A nanobody against a VOC domain-containing protein

The target was a VOC domain-containing protein, or possibly one domain of it.

Target sequence: MAVRPAVHLAIPVDDLSAARRFYGGVLGLDEGRSTDHWIDWNLHGHQLVTHLAADRGSRQLSEVDGHPVPIPHFGLLLPVEQFHALADRLRAAGTDFVLPPYRRYPGQPAEQWTMFFHDPAGNALEFKAFLDQSQVFAR

Starting nanobody, numbered sequentially along the chain: EVQLVESGGGLVQPGRSLTLSCAASGSSIEYKFMGWYRQAPGKQRELVAAIIGDKTGYADSVKGRFTISRDNAKNSIYLQMNSLRPEDTALYYCARFGNVLTGLDYWGQGTQVTVSS

Co-folded model of the target and the binder:
């Protein structure tokens, strides 16, 4: 079976144990290889790596649909049901929301659920769910 | 295969305390997102308490009365329920939440708690 291209993303963290509790625990991702300085995560077939580092990088904001959102950010597009299940899990875990779950572009073709939050190291994540999957790459 | 077994339920008078236990087998729970849910007759399951590592969270209706904890050596979580009220009567479930993308969660069979004068 041929391997499909996948995203490789490395992000800085300041505590690998906290990263495990969040990525392995709260998000439930499978852990791959690790060392004292980094941990590989299986993000739905994409490789996410948490690297121990002192510098957390950029914390800029940009505006989307009337809301300031952090850049950079990363995450997945989810089915609506999985989006809400994740949101409930994040609330129960006391997650630091930047933008709690809300509907973006209501009543429009690109209508979507979205939420922004930080991991324990302050990296920004966005998970979203389009109500109409045909709109993900629409022009 | 992960299995979760709850125990410690029973009939108690209002104002009393109970400790529920959930023993896991088949896999470590150390980093995992674990929780207690309850379901009263005719109602949907609701989250009562959750734990990941050292962080805990509680439903508003039980804050200050219930405490969730984890014992990694026994591969178990606990729910200490103090100042029990009749509205706490429910079937209490232990859950381990898996990968958010697959939706593969593990649930116990539940233990009944009945608070009645």
């Amino acid at each position: 079976m041929a391997v499909r291209p996948a995203v490789h993303l490395a992000i800085p963290v300041d505590d690998l144990s906290a990263a495990r509790r969040f990525y392995g625990g709260v998000l439930g991702l499978d852990e791959g290889r690790s060392t004292d300085h980094w941990i590989d995560w299986n993000l739905h077939g994409h490789q996410l790596v948490t690297h121990l580092a002192a510098d957390r990088g950029s914390r800029q904001l940009s505006e989307v649909d009337g809301h300031p959102v952090p850049i950079p950010h990363f995450g997945l597009l989810l089915p609506v049901e999985q989006f809400h299940a994740l949101a409930d899990r994040l609330r129960a875990a006391g997650t630091d929301f930047v933008l709690p779950p809300y509907r973006r572009y209501p009543g429009q073709p690109a209508e979507q659920w979205t939420m922004f939050f930080h991991d324990p190291a302050g990296n920004a994540l966005e998970f979203k769910a389009f109500l109409d999957q045909s709109q993900v790459f629409a022009r | 295969e992960v299995q979760l077994v709850e125990s410690g339920g029973g009939l108690v008078q209002p104002g009393r305390s109970l400790t529920l236990s959930c023993a896991a087998s088949g896999s470590s729970i150390e980093y995992k997102f674990m929780g207690w849910y309850r379901q009263a007759p005719g109602k949907q399951r609701e989250l009562v308490a959750a734990i990941i590592g050292d962080k805990t969270g509680y439903a508003d209706s039980v804050k200050g009365r219930f405490t969730i904890s984890r014992d990694n050596a026994k591969n178990s979580i606990y729910l200490q329920m103090n100042s029990l009220r009749p509205e706490d009567t429910a079937l209490y479930y232990c859950a381990r939440f898996g990968n958010v993308l697959t939706g593969l969660d593990y649930w116990g069979q539940g233990t009944q708690v009945t608070v009645s004068s």

The structures and effects on binding described here were computed rather than measured, and are at best reasonable guesses.

The first variant was Y31D/K55M. In the binder, Y31 of CDR1 lay against the target's R20, and K55 of CDR2 grazed the target's A93. With these edits, the binder was predicted to bind less tightly, and the starting design remained the incumbent, the best design so far. The variant could not be placed on the target with confidence. An aspartate might have paired with R20, but it lacks the broad face of a tyrosine. That loss may have mattered, although either edit could have been responsible.

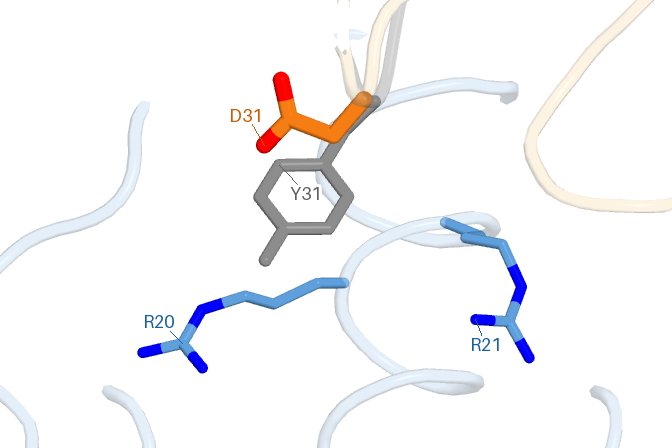
Y31D, with the variant laid onto the earlier design's pose, showing the old side chain in gray, the new one in orange and target residues R20 and R21 in blue. Here and below, any dashes link polar atoms that lie close in one sampled model; the text follows the consensus of the predictions, so the two can differ.

K55V changed only the CDR2 lysine that brushed the target's A93. Predicted affinity improved, and this variant became the incumbent. V55 made only glancing contact with target residues A93 and G94. Elsewhere, the binder's Y31 and V100 gained packing against the target's S17 and A85, respectively, while its K32 lost a hydrogen bond to the backbone of target G24 and its I52 lost contact with target G25. These small exchanges did not clearly explain the gain.

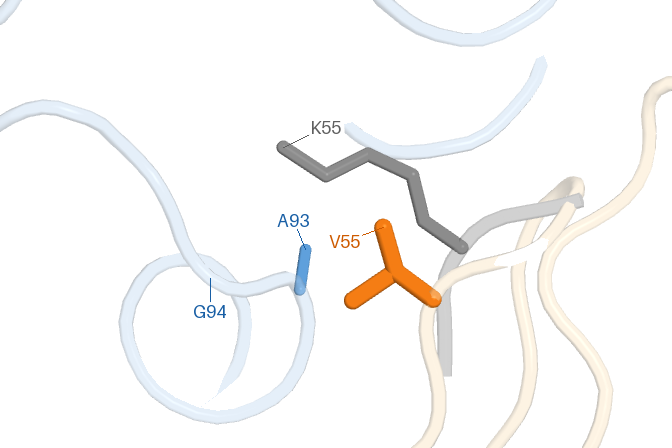
K55V beside target residues A93 and G94.

K32Y replaced a CDR1 lysine that now only skimmed the target's G24 and G25. Edited in this way, the binder was expected to bind far less strongly, and the lysine was kept. No reliable pose emerged. Glycines leave the backbone of a helix exposed, and a rigid ring may have fitted against it less easily than a slender, flexible lysine.

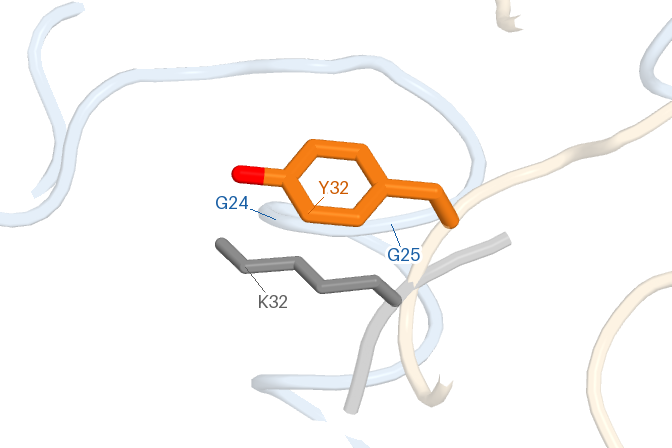
K32Y beside target residues G24 and G25.

Y31H/V55K altered the CDR1 tyrosine resting on target residues S17, R20 and R21, and restored lysine at the CDR2 position bordering the target's A93 and G94. The modelled binding of this variant was on par with that of the incumbent, which stayed in place. H31 covered the same residues as the tyrosine, and K55 remained peripheral. The binder's N99 and V100 gained hydrogen bonds to the target backbone at G28 and L27, respectively. Histidine seemed able to stand in as a flat ring, though the two edits may have offset each other.

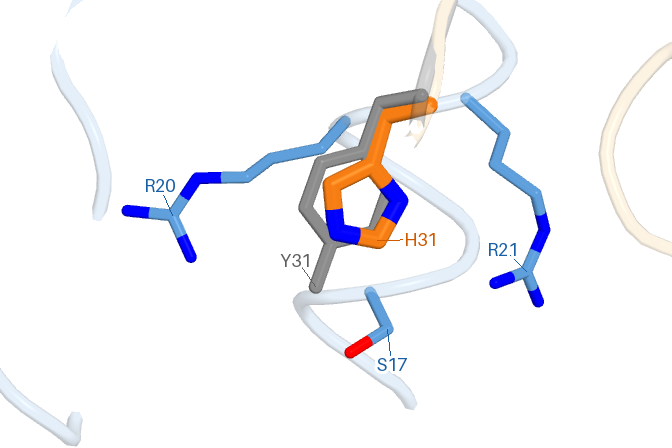
Y31H beside target residues S17, R20 and R21.

V55K/V100I combined the same reversion, near the target's A93 and G94, with an edit to the CDR3 valine that touched target residues A85, L86 and R89. Set against the incumbent, this variant was a weaker binder in the prediction and was dropped. K55 again made little contact. I100 formed a backbone hydrogen bond with the target's L27 but packed only against L86. The binder's K32 regained its bond to target G24, while its Y31, F33 and I52 lost contact with the target's S17, A93 and R21, respectively. Isoleucine may have changed how the binder sat, but its effect could not be separated from the reversion.

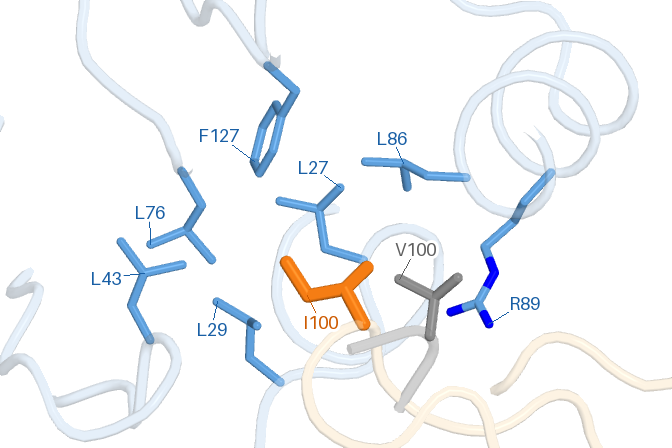
V100I among target residues L27, L29, L43, L76, L86, R89 and F127.

G57N added a side chain to a CDR2 glycine that scarcely reached the target's A92. With G57N, the binder appeared in the model to bind about as tightly, and the edit was not carried forward. N57 hydrogen-bonded to the backbone of target A92 and lay against A93 and G94, and binder residues L47, V55 and N99 also gained contacts. However, the binder's Y31 came away from the target's S17, R20 and R21. Gains at one edge of the interface were apparently paid for at another.

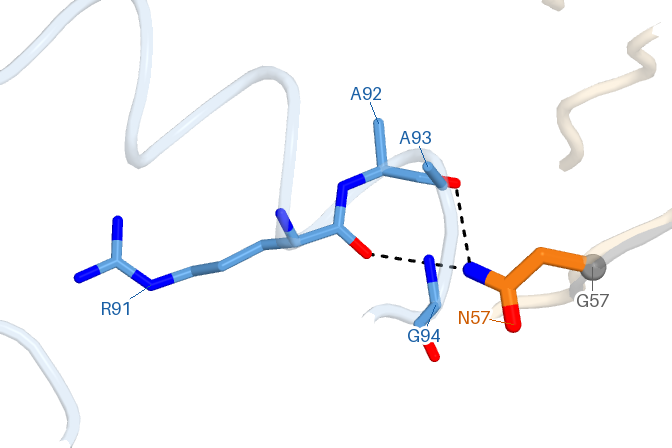
G57N, with the old binder laid onto the new pose, beside target residues R91, A92, A93 and G94.

F97Y added a hydroxyl to the CDR3 phenylalanine that leaned on the target's R89. Predicted affinity was severely compromised, and F97 stayed. The variant had no dependable pose to inspect. One possibility was that the hydroxyl was forced into a space with neither room nor a hydrogen-bonding partner for it.

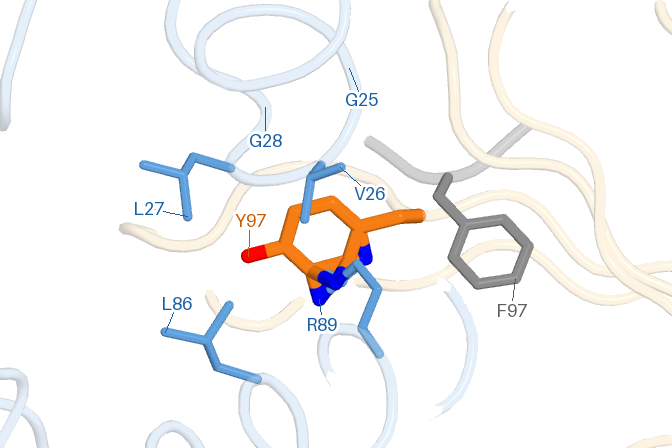
F97Y among target residues G25, V26, L27, G28, L86 and R89.

I52R/L101V changed two hydrophobic residues. I52 in CDR2 sat against target residues R21, V26 and A93, while L101 in CDR3 touched the target's H44 and L76 and bonded through its backbone to Q82. So edited, the binder was expected to bind much less strongly, and neither edit was kept. Its placement was uncertain. Arginine would have brought positive charge to a largely nonpolar patch beside R21, and valine would have shortened the reach toward L76, so either could have done harm.

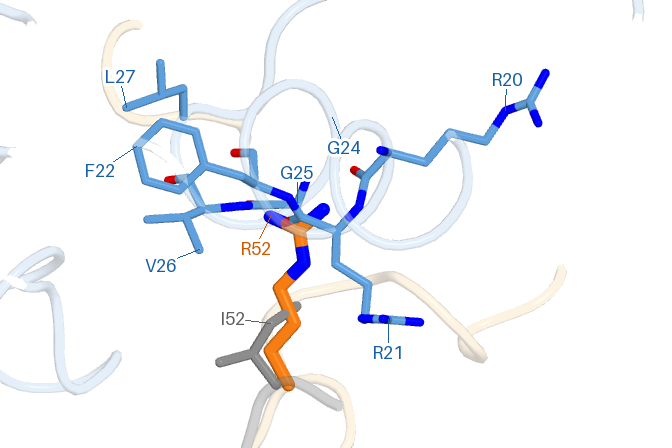
I52R, with the variant laid onto the earlier design's pose, near target residues R20, R21, G25 and V26.

Y31Q/N99I replaced the CDR1 ring lying on the target's S17, R20 and R21, together with the CDR3 asparagine next to the target's G28. The computed binding of this variant was far weaker than that of the incumbent, which was retained. No convincing complex was obtained. Glutamine removed an aromatic surface, and isoleucine put a branched, nonpolar group beside target backbone to which N99 had sometimes hydrogen-bonded. Both were plausible causes.

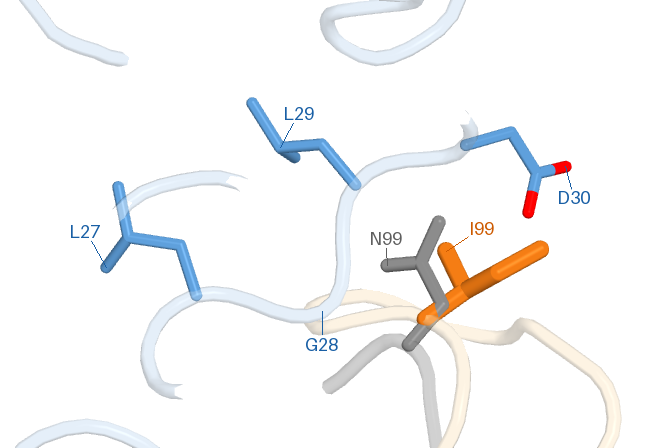
N99I beside target residues L27, G28, L29 and D30.

G103L placed a leucine at a CDR3 position that had no consistent contact with the target. Set against the incumbent, this variant was predicted to be a far stronger binder, and it took over, carrying K55V with it. L103 packed against the target's E81 and Q82. The binder's V100 gave up contact with target A85 but gained packing and a backbone hydrogen bond with target L27. Although glutamate and glutamine end in polar groups, their methylene stems offer a surface for a leucine. Covering it probably helped, and replacing glycine may also have steadied the loop.

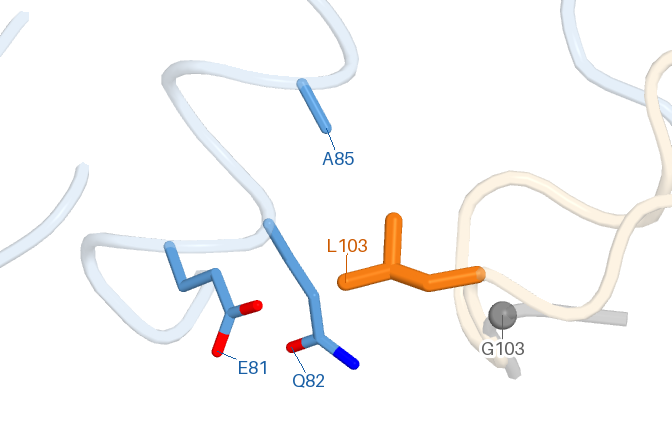
G103L beside target residues E81, Q82 and A85.

F33L trimmed the CDR1 phenylalanine that spanned target residues V26, R89, A92 and A93. With F33L, the binder was predicted to bind less tightly, so the phenylalanine remained. L33 still reached R89 and A93, but no longer V26 or A92, and the binder's Y31 lost a hydrogen bond to target S17. New contacts from binder residues K32, A50 and N99 evidently did not compensate. Leucine seemed too small to bridge the two helical segments as the ring had.

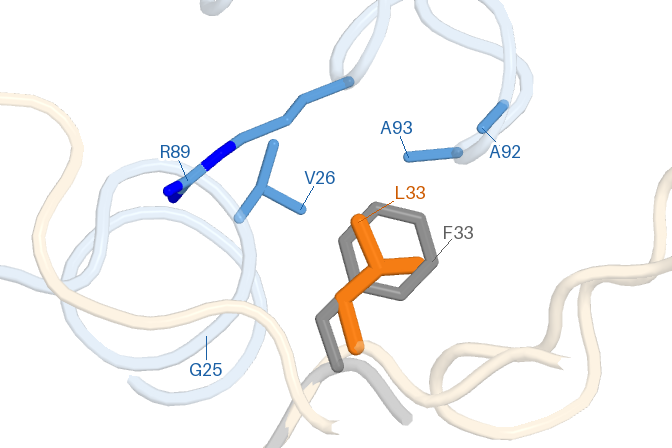
F33L among target residues G25, V26, R89, A92 and A93.

G98Q/V100M made two edits in CDR3. The backbone of G98 had hydrogen-bonded to the target's R89, and V100 had paired with the backbone of target L27 while touching L27, L86 and R89. Computed affinity fell sharply, and the incumbent stood. Without a trustworthy pose, the cause remained open. A side chain at binder position 98 might have crowded R89 or distorted the loop, but the methionine could not be ruled out.

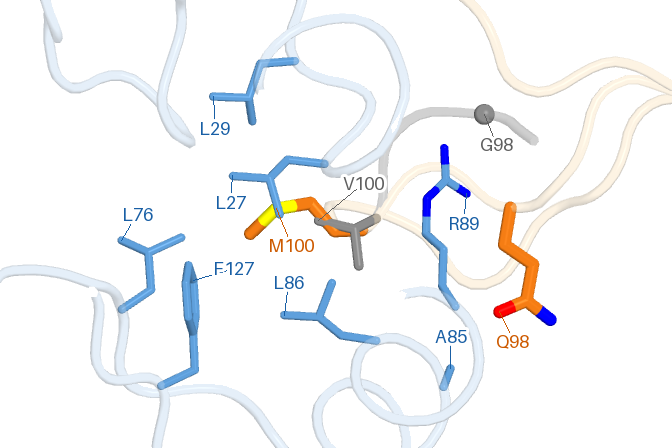
G98Q/V100M among target residues L27, L29, L76, A85, L86, R89 and F127.

Y31L exchanged the CDR1 tyrosine, which hydrogen-bonded to the target's S17 and lay across S17, R20 and R21, for an aliphatic residue. With this edit alone, the binder was expected to bind far less strongly, and Y31 was retained. The binding geometry could not be established. Together with the tolerance of histidine, the result suggested that this arginine-rich patch preferred a flat ring with a polar group to simple hydrophobic bulk.

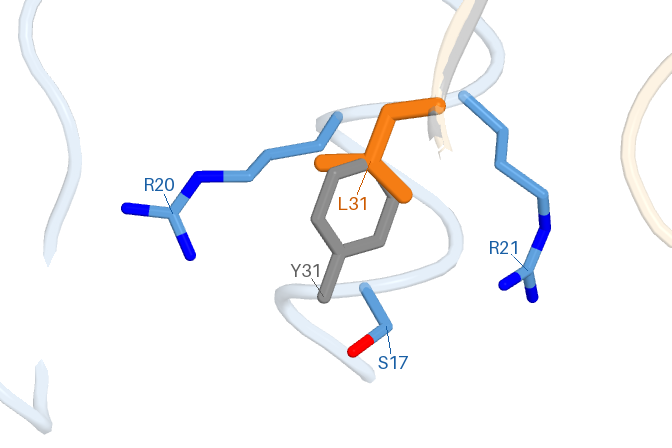
Y31L, with the variant laid onto the earlier design's pose, beside target residues S17, R20 and R21.

F33W/L101D enlarged the CDR1 ring that met target residues V26, R89, A92 and A93, and put a charge in place of the CDR3 leucine on the target's H44 and L76. This variant's modelled binding was much weaker than the incumbent's, and it was set aside. It yielded no well-defined pose. Tryptophan may have been too large for its site, and aspartate would have been costly to strip of water beside L76, but neither edit was tested alone.

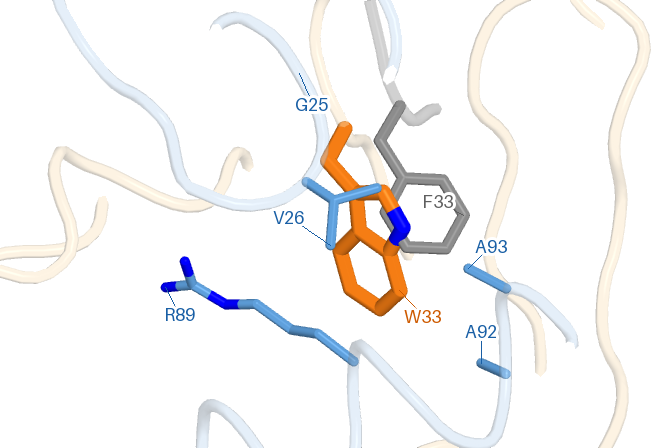
F33W among target residues G25, V26, R89, A92 and A93.

K32Y was then tried in the design carrying L103, where the CDR1 lysine still lay at the fringe of the target's G24 and G25. Set against the incumbent, it was a far weaker binder by prediction and was discarded. Once again the binder could not be positioned reliably. The same result in two backgrounds supported the inference that tyrosine fitted poorly here, however little the lysine touched.

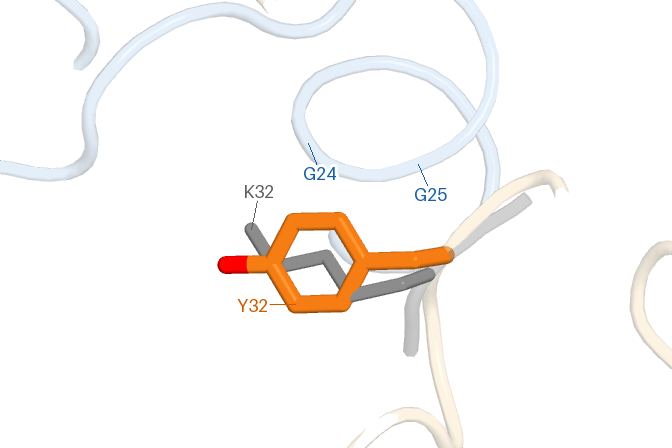
K32Y near target residues G24 and G25.

V100F/D105L changed two CDR3 residues. V100 contacted the target's L27, L86 and R89, and D105 formed a salt bridge with that same arginine. With these edits, the binder was predicted to bind more tightly, and the variant became the incumbent. F100 kept the backbone hydrogen bond to target L27 and nestled among L27, L29, L78, L86 and F127, while the binder's K32 recovered its bond to target G24. L105 made no lasting contact, so the salt bridge was dispensable in this setting. Better filling of the hydrophobic pocket was a plausible explanation, although the gain could be assigned only to the pair.

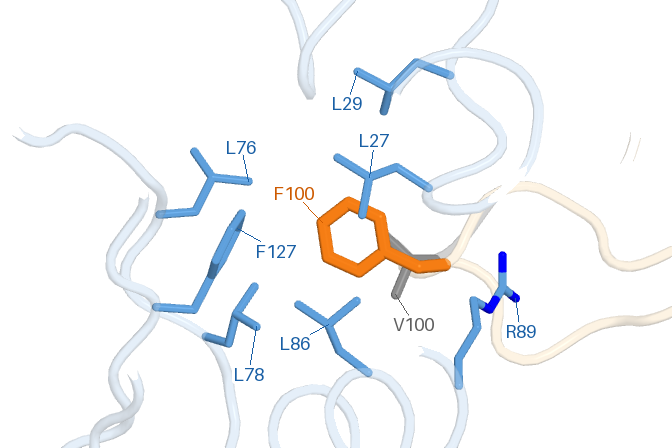
V100F among target residues L27, L29, L76, L78, L86, R89 and F127.

F100Y added a hydroxyl to the CDR3 ring lodged among target residues L27, L29, L78, L86 and F127. Predicted affinity was greatly reduced, and F100 was kept. Y100 preserved the same packing partners and backbone bond. The binder's N99 gained a hydrogen bond to the backbone of target G28, and its L101 lost contact with target L76. Such modest changes hardly accounted for so large a drop, which more likely reflected the cost of burying a hydroxyl among nonpolar side chains.

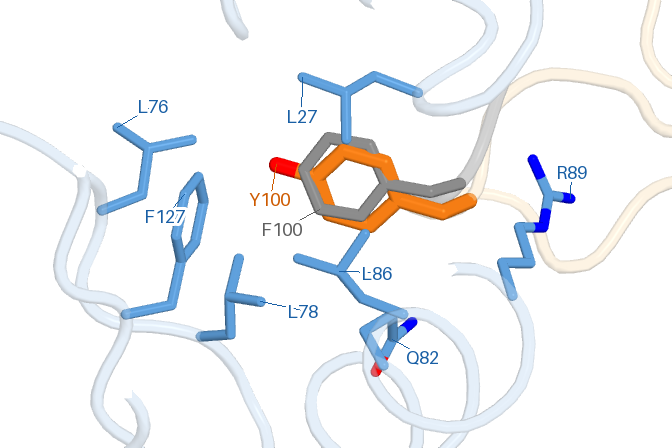
F100Y among target residues L27, L76, L78, Q82, L86, R89 and F127.

The best design overall carried K55V/V100F/G103L/D105L. It had a confidently modelled interface and was predicted to bind far more strongly than the starting nanobody.

Final sequence: EVQLVESGGGLVQPGRSLTLSCAASGSSIEYKFMGWYRQAPGKQRELVAAIIGDVTGYADSVKGRFTISRDNAKNSIYLQMNSLRPEDTALYYCARFGNFLTLLLYWGQGTQVTVSS

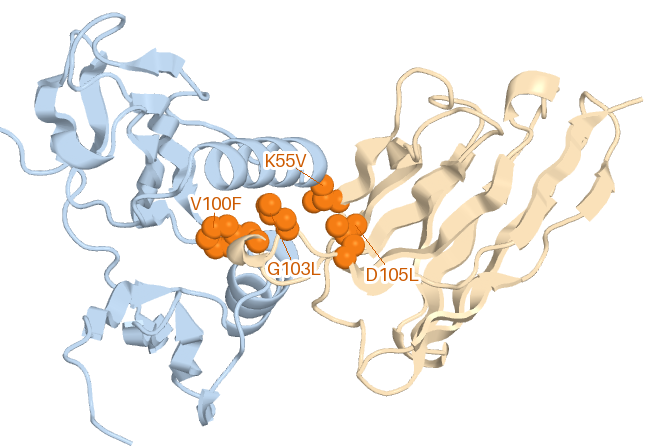
The whole final complex, with the target in pale blue, the binder in pale orange and the side chains that differ from the start as orange spheres.

The predictions favored a binder whose CDR3 presented hydrophobic side chains while its backbone hydrogen-bonded to the target, from position 98 to R89 and from position 100 to L27. Leucine at 103, lying on the target's E81 and Q82, gave the clearest single gain. Phenylalanine at 100, introduced together with leucine at 105, occupied the target's leucine-rich pocket. Around these, the best design kept F97 against target R89, G98 and N99 within the loop, and L101 against target H44 and L76, although positions 98, 99 and 101 were only ever edited alongside others.

Outside CDR3, the predictions favored tyrosine, or perhaps histidine, at 31 over the target's R20 and R21, lysine over tyrosine at 32, and phenylalanine at 33 between the target's helices. The best design also kept isoleucine at 52, and valine at 55 helped for reasons that remained unclear. The changes to avoid were a hydroxyl on the rings at 97 or 100, leucine in place of the rings at 31 or 33, and tyrosine at 32. On the weaker evidence of paired edits, the predictions also disfavored charge at 52 or 101 and added bulk at 33 or 98.